# Reading an antibody interface on a DUF2384 protein

The surface our antibody covers is a patch of helical leucines and tryptophans, accompanied by charged residues and an N-terminal loop. It belongs to a DUF2384 domain-containing protein from an unclassified Arthrobacter.

Target: MTGRSANALLEKCGLFYDTDGLMSWLGLPYREIQERREARAILGCPTAEGDFIYPVWQFQDNGELLPGLSSILTVLSSGIDDSWTWALWLQTAVPGELNGRTVTEWLRDGGDVGPVLQLAANDAAGWAT

Starting antibody Fv: VH: QVQLVQSGAEVKKPGSSVKVSCKASGGRMVFFTFSWVRQAPGQGLEWMGGIALIDGDTNYAQKFQGRVTITADESTSTAYMELSSLRSEDTAVYYCARGLPVYGFSSLNVWGKGTTVTVSS VL: QSVLTQPPSVSAAPGQKVTISCSGSSSNIGSYGVSWYQQLPGTAPKLLIYDNSKRPSGIPDRFSGSKSGTSATLGITGLQTGDEADYYCGTLESGDVLTPVFGGGTKLTVL

This is the structural model for those sequences.
Amino acid sequence: MTGRSANALLEKCGLFYDTDGLMSWLGLPYREIQERREARAILGCPTAEGDFIYPVWQFQDNGELLPGLSSILTVLSSGIDDSWTWALWLQTAVPGELNGRTVTEWLRDGGDVGPVLQLAANDAAGWAT
Amino acid sequence: QVQLVQSGAEVKKPGSSVKVSCKASGGRMVFFTFSWVRQAPGQGLEWMGGIALIDGDTNYAQKFQGRVTITADESTSTAYMELSSLRSEDTAVYYCARGLPVYGFSSLNVWGKGTTVTVSS
Amino acid sequence: QSVLTQPPSVSAAPGQKVTISCSGSSSNIGSYGVSWYQQLPGTAPKLLIYDNSKRPSGIPDRFSGSKSGTSATLGITGLQTGDEADYYCGTLESGDVLTPVFGGGTKLTVL
């Protein structure tokens, strides 16, 4: 991971599957994982070696993405095309709109996606150059 | 629109200190790193130090260690740089610049317009 | 003296192509992503390229970046008189903490 502050990103982003682990868990071939990542149907973050790692928290126990996550990633991508930034955003507590929860915690608890999409649009606008 | 608005020009005497502010708009400050980069007249860019707000880490270029202090106030979205024991060679334009934590203090994609600090006796 | 070496100046005519080199070592360009900045006269630097070859939104594709080993290159095609500026490469340097370093800058003159 190029240029990152190792401590902060590791603490915020939690656990990851590597590509082989994700393939095994979901029962999917490499090409399908790649296509889903490229379509923002899953969140994959590049490593310095050129491989991708996949945050564990984006998945429900059944292997499906958290509700609304693909739409949220698409909105975030309008501000910056950088999946590490998206992962950090999803794992940062939101004091007002989400009552101190991260977006990930909010969605896992069944929270409404609408407020999250608005927050994503607002923050993505801040990232645009 | 994202902007970094810096405090105004300063004229200082040798031996004094200067504190430059940098107010960030367009996003929650916690998602960014803030750097201070200076440029003496006719010279290149020189990174002085920066702060990564998500964990509060502050890093300084060794040349400035002991003379520079970088702080931030999330509630006002403002970063600060204070340079002490000023010398005539500290005459420069001081830029604040913003980056993303995944790139550390590299890939500075938003820059303030600069604050001119003139140190003369 | 910067640890990243750039030519002091380059020139080309409008409409032509120019390249600007940035030479470093395994402790910087060889290990970390390279950025390029444009500084128009009297203005703040502007990020043109990050992570070797990526362009921020709003930067036209006539600006390109690449890296090979410990050297990086900025390419500018379709030169315009408005491209006359100083160009800096930048990356991280290895150490106890990763700190940024800049090249010494290249003045581009558009004849």

All structures and outcomes here are computed predictions, untested by experiment.

Numbering runs sequentially along each chain. Binder residues are marked heavy-chain or light-chain, and all others are the target's. Each candidate is built on and compared with the reference, the best design so far.

## The heavy-chain loops across the patch

Heavy-chain Y103K replaces a CDR-H3 tyrosine that only grazes T2, G3, R4 and D82. Does this candidate retain, exceed or fall short of the starting design's binding?

Prediction: It roughly retains it, and the reference stands. The lysine brushes T2 and G3, while heavy-chain A52 gains contact with R4. Trading one loosely engaged side chain for another probably matters little.

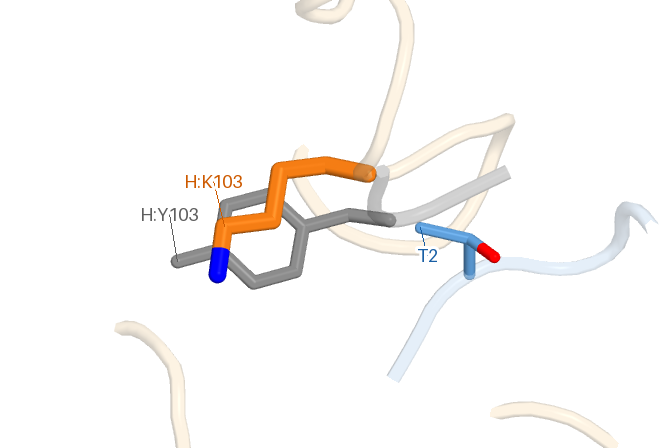
Heavy-chain Y103K near target T2, with the old binder laid onto the new pose, the old side chain gray, the new one orange and the target blue. In every panel, a dashed line is a polar contact in that particular model; the description keeps to bonds found in a majority of the models.

Heavy-chain F31 rests against W89 and T92, and heavy-chain L100 skims I80 and T85. How would you characterise the effect of heavy-chain F31Q with L100S?

Prediction: Very unfavourable, and both are dropped. The antibody cannot be placed reliably, so there are no new contacts to read. Losing two hydrophobic side chains plausibly leaves the patch poorly covered, though we cannot divide the blame.

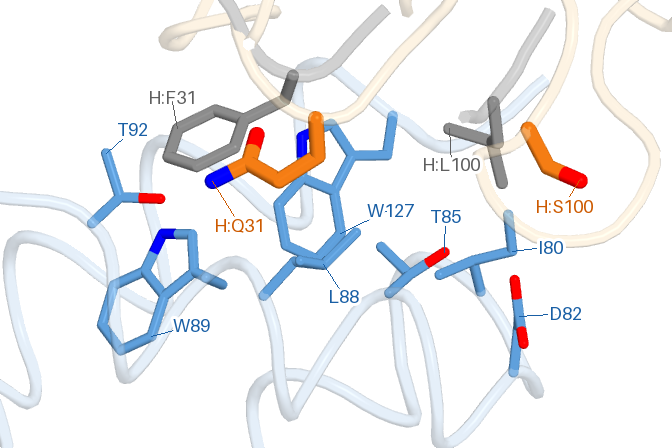
Heavy-chain F31Q and L100S, with target residues including I80, T85, W89 and T92.

Heavy-chain L100Y enlarges that same leucine beside I80 and T85, while light-chain L92Q replaces a leucine lying against G3. Does the pair cost us anything?

Prediction: No real cost; binding holds, and we keep the reference. The tyrosine meets I80 and W127 and hydrogen-bonds to the W127 backbone, but the glutamine finds no lasting partner. A gain and a loss may cancel.

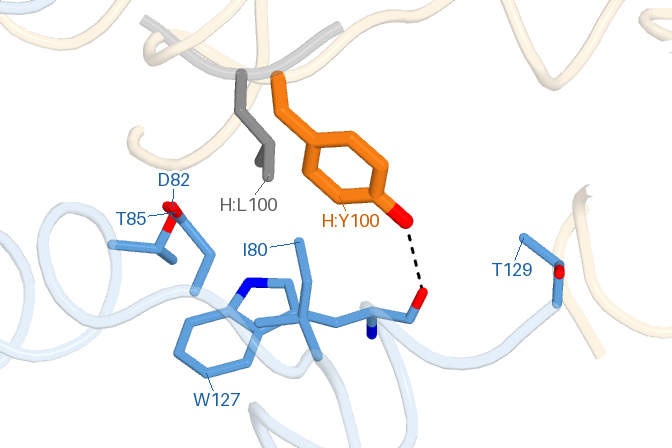
Heavy-chain L100Y among target I80, D82, T85, W127 and T129.

Heavy-chain R28 forms a salt bridge with D123, and heavy-chain F32 leans on W127. Do heavy-chain R28P and F32L together strengthen or weaken the complex?

Prediction: They weaken it greatly and are discarded. No dependable binding arrangement emerges. Proline removes the charge and restricts the backbone, while leucine gives up an aromatic face, so either could be responsible.

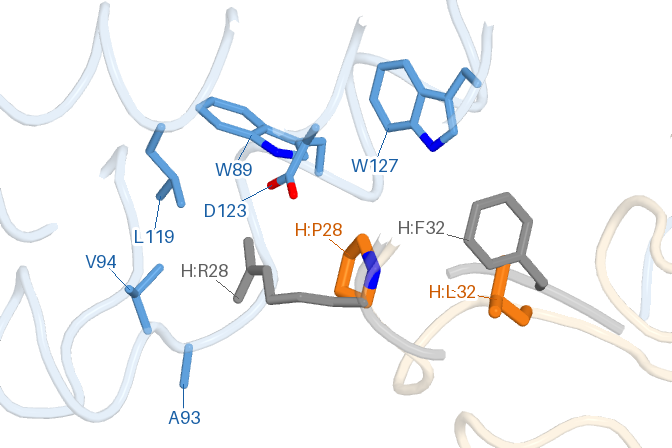
Heavy-chain R28P and F32L laid onto the earlier pose, near target L119, D123 and W127.

Heavy-chain P101Y puts a large ring in place of a CDR-H3 proline that scarcely reaches R4 and L88. How does binding shift, if at all?

Prediction: It shifts upward, and this candidate becomes the reference. The tyrosine settles against R4, L9 and L88. It probably fills space that proline leaves open, its ring suiting both the leucines and the long arginine side chain.

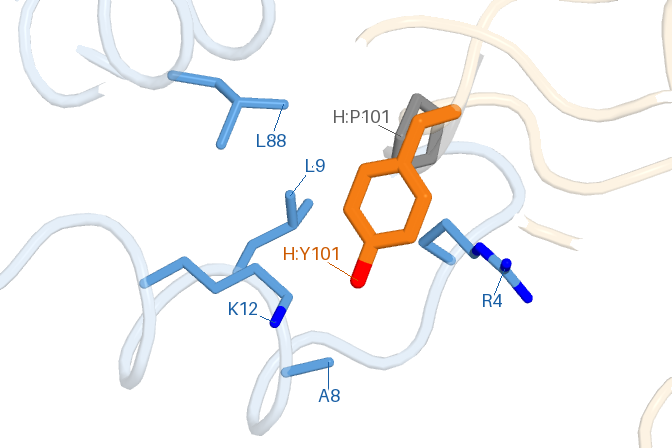
Heavy-chain P101Y among target R4, A8, L9, K12 and L88.

## Around the target's two ends

Heavy-chain N109 lightly touches the terminal T129, and light-chain G33 has no steady partner. Does heavy-chain N109D with light-chain G33Y compromise recognition?

Prediction: No, recognition improves, and both changes enter the reference. The aspartate still only grazes T129, whereas the tyrosine lies against M1 and T2. Covering the N-terminus is the more visible explanation, but neither change is tested alone.

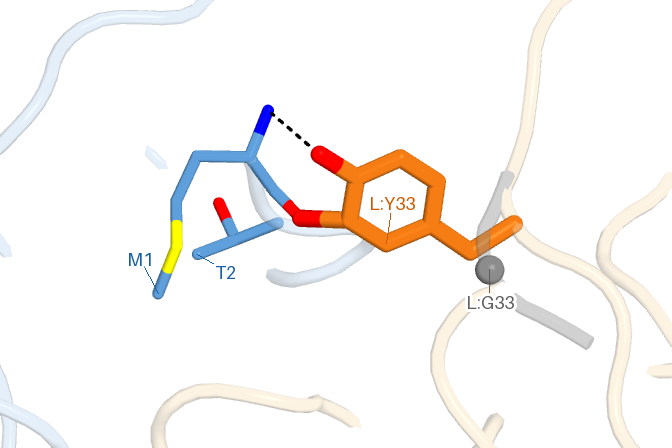
Light-chain G33Y beside target M1 and T2.

Heavy-chain R98 hydrogen-bonds to the G126 backbone, and light-chain S57 brushes T129. Does heavy-chain R98Y with light-chain S57F match, exceed or fall short of the reference's binding?

Prediction: It falls short and is set aside. The tyrosine merely skims G126. The phenylalanine makes a backbone-to-backbone hydrogen bond with T129, and heavy-chain packing appears at I80, T85 and T92. Losing the arginine's bond may outweigh these gains, though the phenylalanine could carry its own cost.

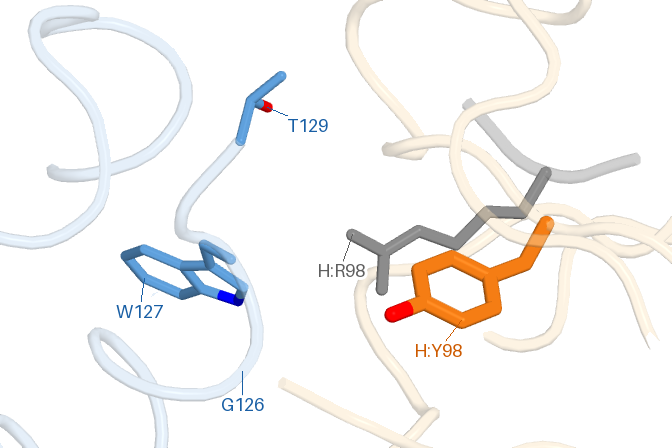
Heavy-chain R98Y near target G126, W127 and T129.

## The tryptophans and their neighbours

Heavy-chain F31 now nestles among L88, W89, T92 and W127, while heavy-chain Y103 grazes G3, R4 and D82. What is the effect of heavy-chain F31H with Y103M?

Prediction: Unfavourable; binding suffers, and neither is kept. Histidine retains L88 and W89 and hydrogen-bonds to T92, but loses W127. Methionine reaches T2, A6, L9 and W84, with a backbone hydrogen bond to T2. Other CDR-H1 residues gain contacts, yet heavy-chain Y101 releases L88 and light-chain Y33 releases M1. The new contacts may come at the expense of better ones.

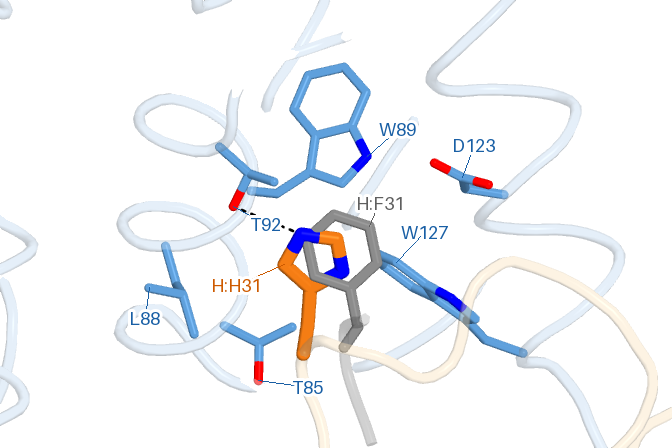
Heavy-chain F31H, with target residues including L88, W89, T92 and W127.

In this reference, heavy-chain L100 sits against I80 and W127, and heavy-chain S106 just reaches G3. Do heavy-chain L100Y and S106P cost us any binding?

Prediction: Yes, some binding is lost, so the reference stays. The tyrosine contacts I80 and D82, the proline has no stable contact, and the antibody shifts, gaining heavy-chain contacts while light-chain Y33 loses M1. Since this tyrosine is tolerated in an earlier pairing, the proline or the altered surroundings may be at fault.

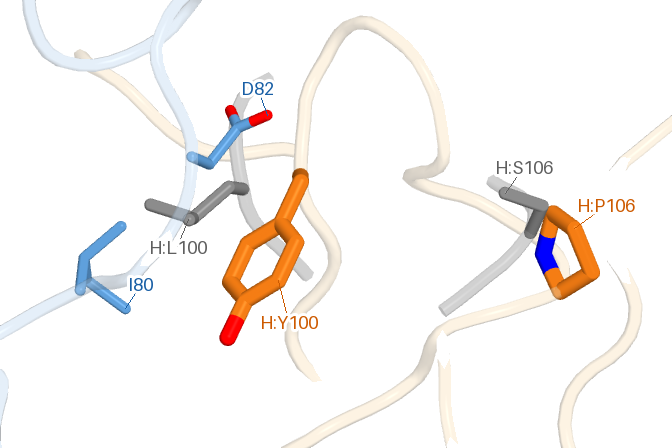
Heavy-chain L100Y and S106P with target I80 and D82, the old binder laid onto the new pose.

Heavy-chain F32Y adds a hydroxyl to the ring resting on W127. Does it strengthen or weaken the complex?

Prediction: It weakens it, and phenylalanine stays. The ring still meets W127, but heavy-chain L100 loses I80 and heavy-chain V102 loses W84, while contacts form with T85, T92 and T129. Accommodating the hydroxyl seems to disturb hydrophobic packing elsewhere.

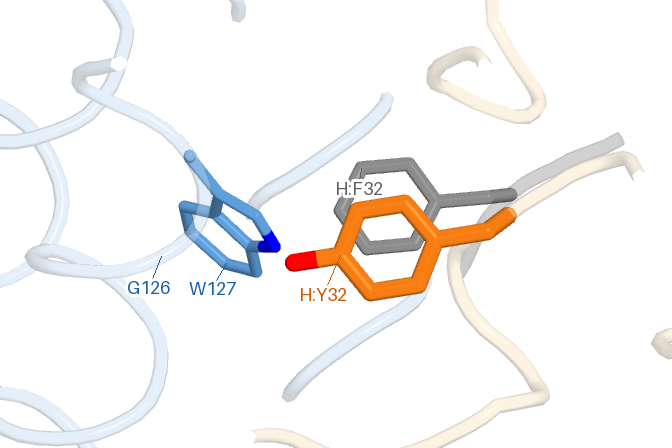
Heavy-chain F32Y beside target G126 and W127.

## From the N-terminal loop across the helices

Heavy-chain Y103 still skims G3, R4 and D82, and heavy-chain S106 brushes G3. Which way, if any, does binding move with heavy-chain Y103K and S106G?

Prediction: It moves upward, and both join the reference. The lysine touches T2, G3, R4 and D82 only lightly, and the glycine has no steady contact. The gains lie elsewhere: heavy-chain Q1 meets T129, heavy-chain F32 reaches I80, and heavy-chain R28 makes a backbone hydrogen bond to W127. Glycine's flexibility may help the antibody settle. However, the neutral result for lysine alone comes from a different reference, so we cannot credit glycine outright.

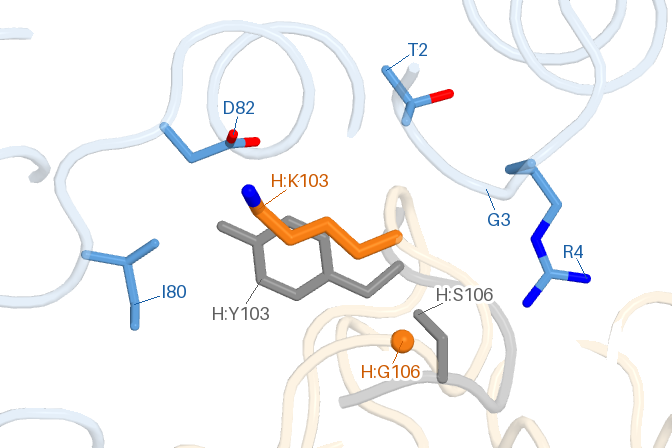
Heavy-chain Y103K and S106G with target T2, G3, R4, I80 and D82.

Heavy-chain F32 now spans I80 and W127, and heavy-chain I54 presses against L88. Do heavy-chain F32L and I54K compromise recognition?

Prediction: Yes, severely, and both are dropped. No trustworthy placement is found. Both candidates carrying this leucine fare alike, which suggests the ring matters, but a charge beside hydrophobic L88 could also be costly.

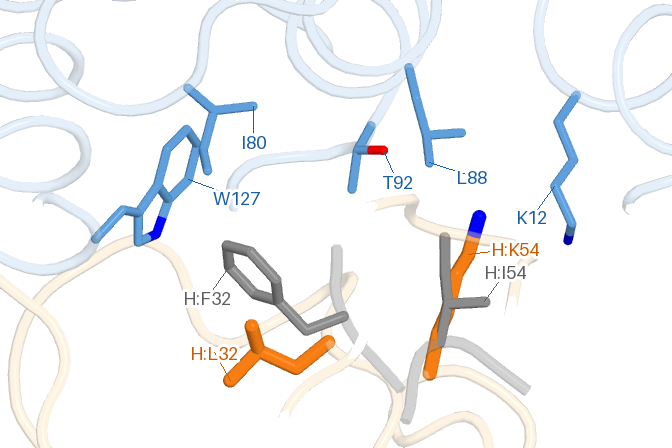
Heavy-chain I54K and F32L laid onto the earlier pose, near target I80, L88 and W127.

Heavy-chain D55 grazes K12, and heavy-chain R98 now hydrogen-bonds to the W127 backbone. Does heavy-chain D55E with R98E retain, exceed or fall short of the reference's binding?

Prediction: It falls far short and is discarded. Heavy-chain E55 only brushes A8, heavy-chain E98 has no lasting contact, and heavy-chain Q1 and V2 release T129 and W127 respectively. Glutamate cannot donate arginine's hydrogen bond to a backbone carbonyl, which may loosen this whole corner, although the two changes are not separated.

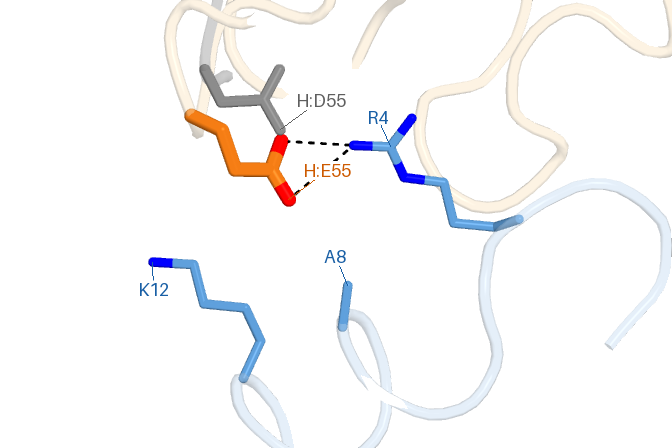
Heavy-chain D55E near target R4, A8 and K12.

Heavy-chain G26 makes faint contact with G126, and light-chain Y33 lies against M1. How would you describe the effect of heavy-chain G26V with light-chain Y33P?

Prediction: Unfavourable; binding declines, and the reference stands. The valine still only skims G126, the proline fails to hold M1, and heavy-chain V2 loses its packing with W127 and T129 and its backbone bond to A128. The grip on both ends of the target probably suffers.

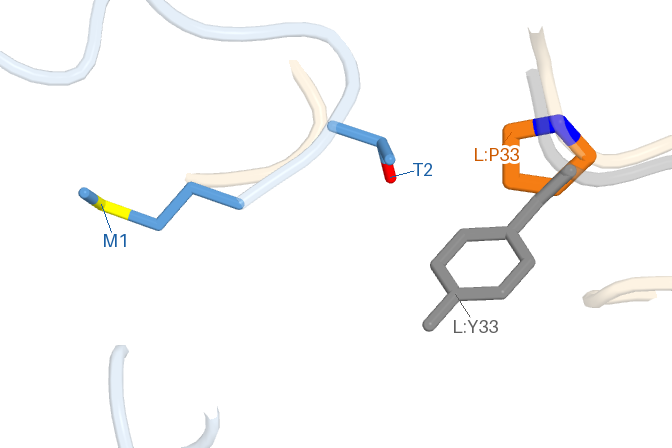
Light-chain Y33P beside target M1 and T2.

## The whole interface

The best design carries heavy-chain P101Y, Y103K, S106G and N109D with light-chain G33Y, and is predicted to bind far better than the start.

Final design: VH: QVQLVQSGAEVKKPGSSVKVSCKASGGRMVFFTFSWVRQAPGQGLEWMGGIALIDGDTNYAQKFQGRVTITADESTSTAYMELSSLRSEDTAVYYCARGLYVKGFGSLDVWGKGTTVTVSS VL: QSVLTQPPSVSAAPGQKVTISCSGSSSNIGSYYVSWYQQLPGTAPKLLIYDNSKRPSGIPDRFSGSKSGTSATLGITGLQTGDEADYYCGTLESGDVLTPVFGGGTKLTVL

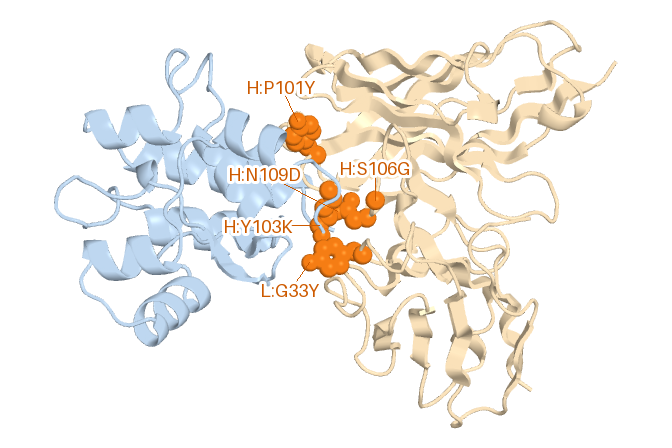
The final complex, with the target pale blue, the binder pale orange and side chains that differ from the start as orange spheres.

What does this target want? The predictions favour aromatic and aliphatic cover for its hydrophobic patch: heavy-chain F31 over L88, W89 and W127, heavy-chain F32 against I80 and W127, and heavy-chain Y101 between R4 and L88, supported by heavy-chain I54, L100 and V102. Single changes back the choice of heavy-chain Y101 over proline and heavy-chain F32 over tyrosine; the other preferences rest on paired changes or contacts alone.

Around that patch, they favour heavy-chain R28 pairing with D123, heavy-chain R98 bonding to the C-terminal backbone, and an aromatic light-chain Y33 at M1. Heavy-chain K103 and G106 are favoured together despite little direct contact.

They argue against making the central hydrophobic residues smaller or more polar, removing either arginine, or introducing proline at the loop positions tried. Above all, they favour new contacts that leave the existing ones in place.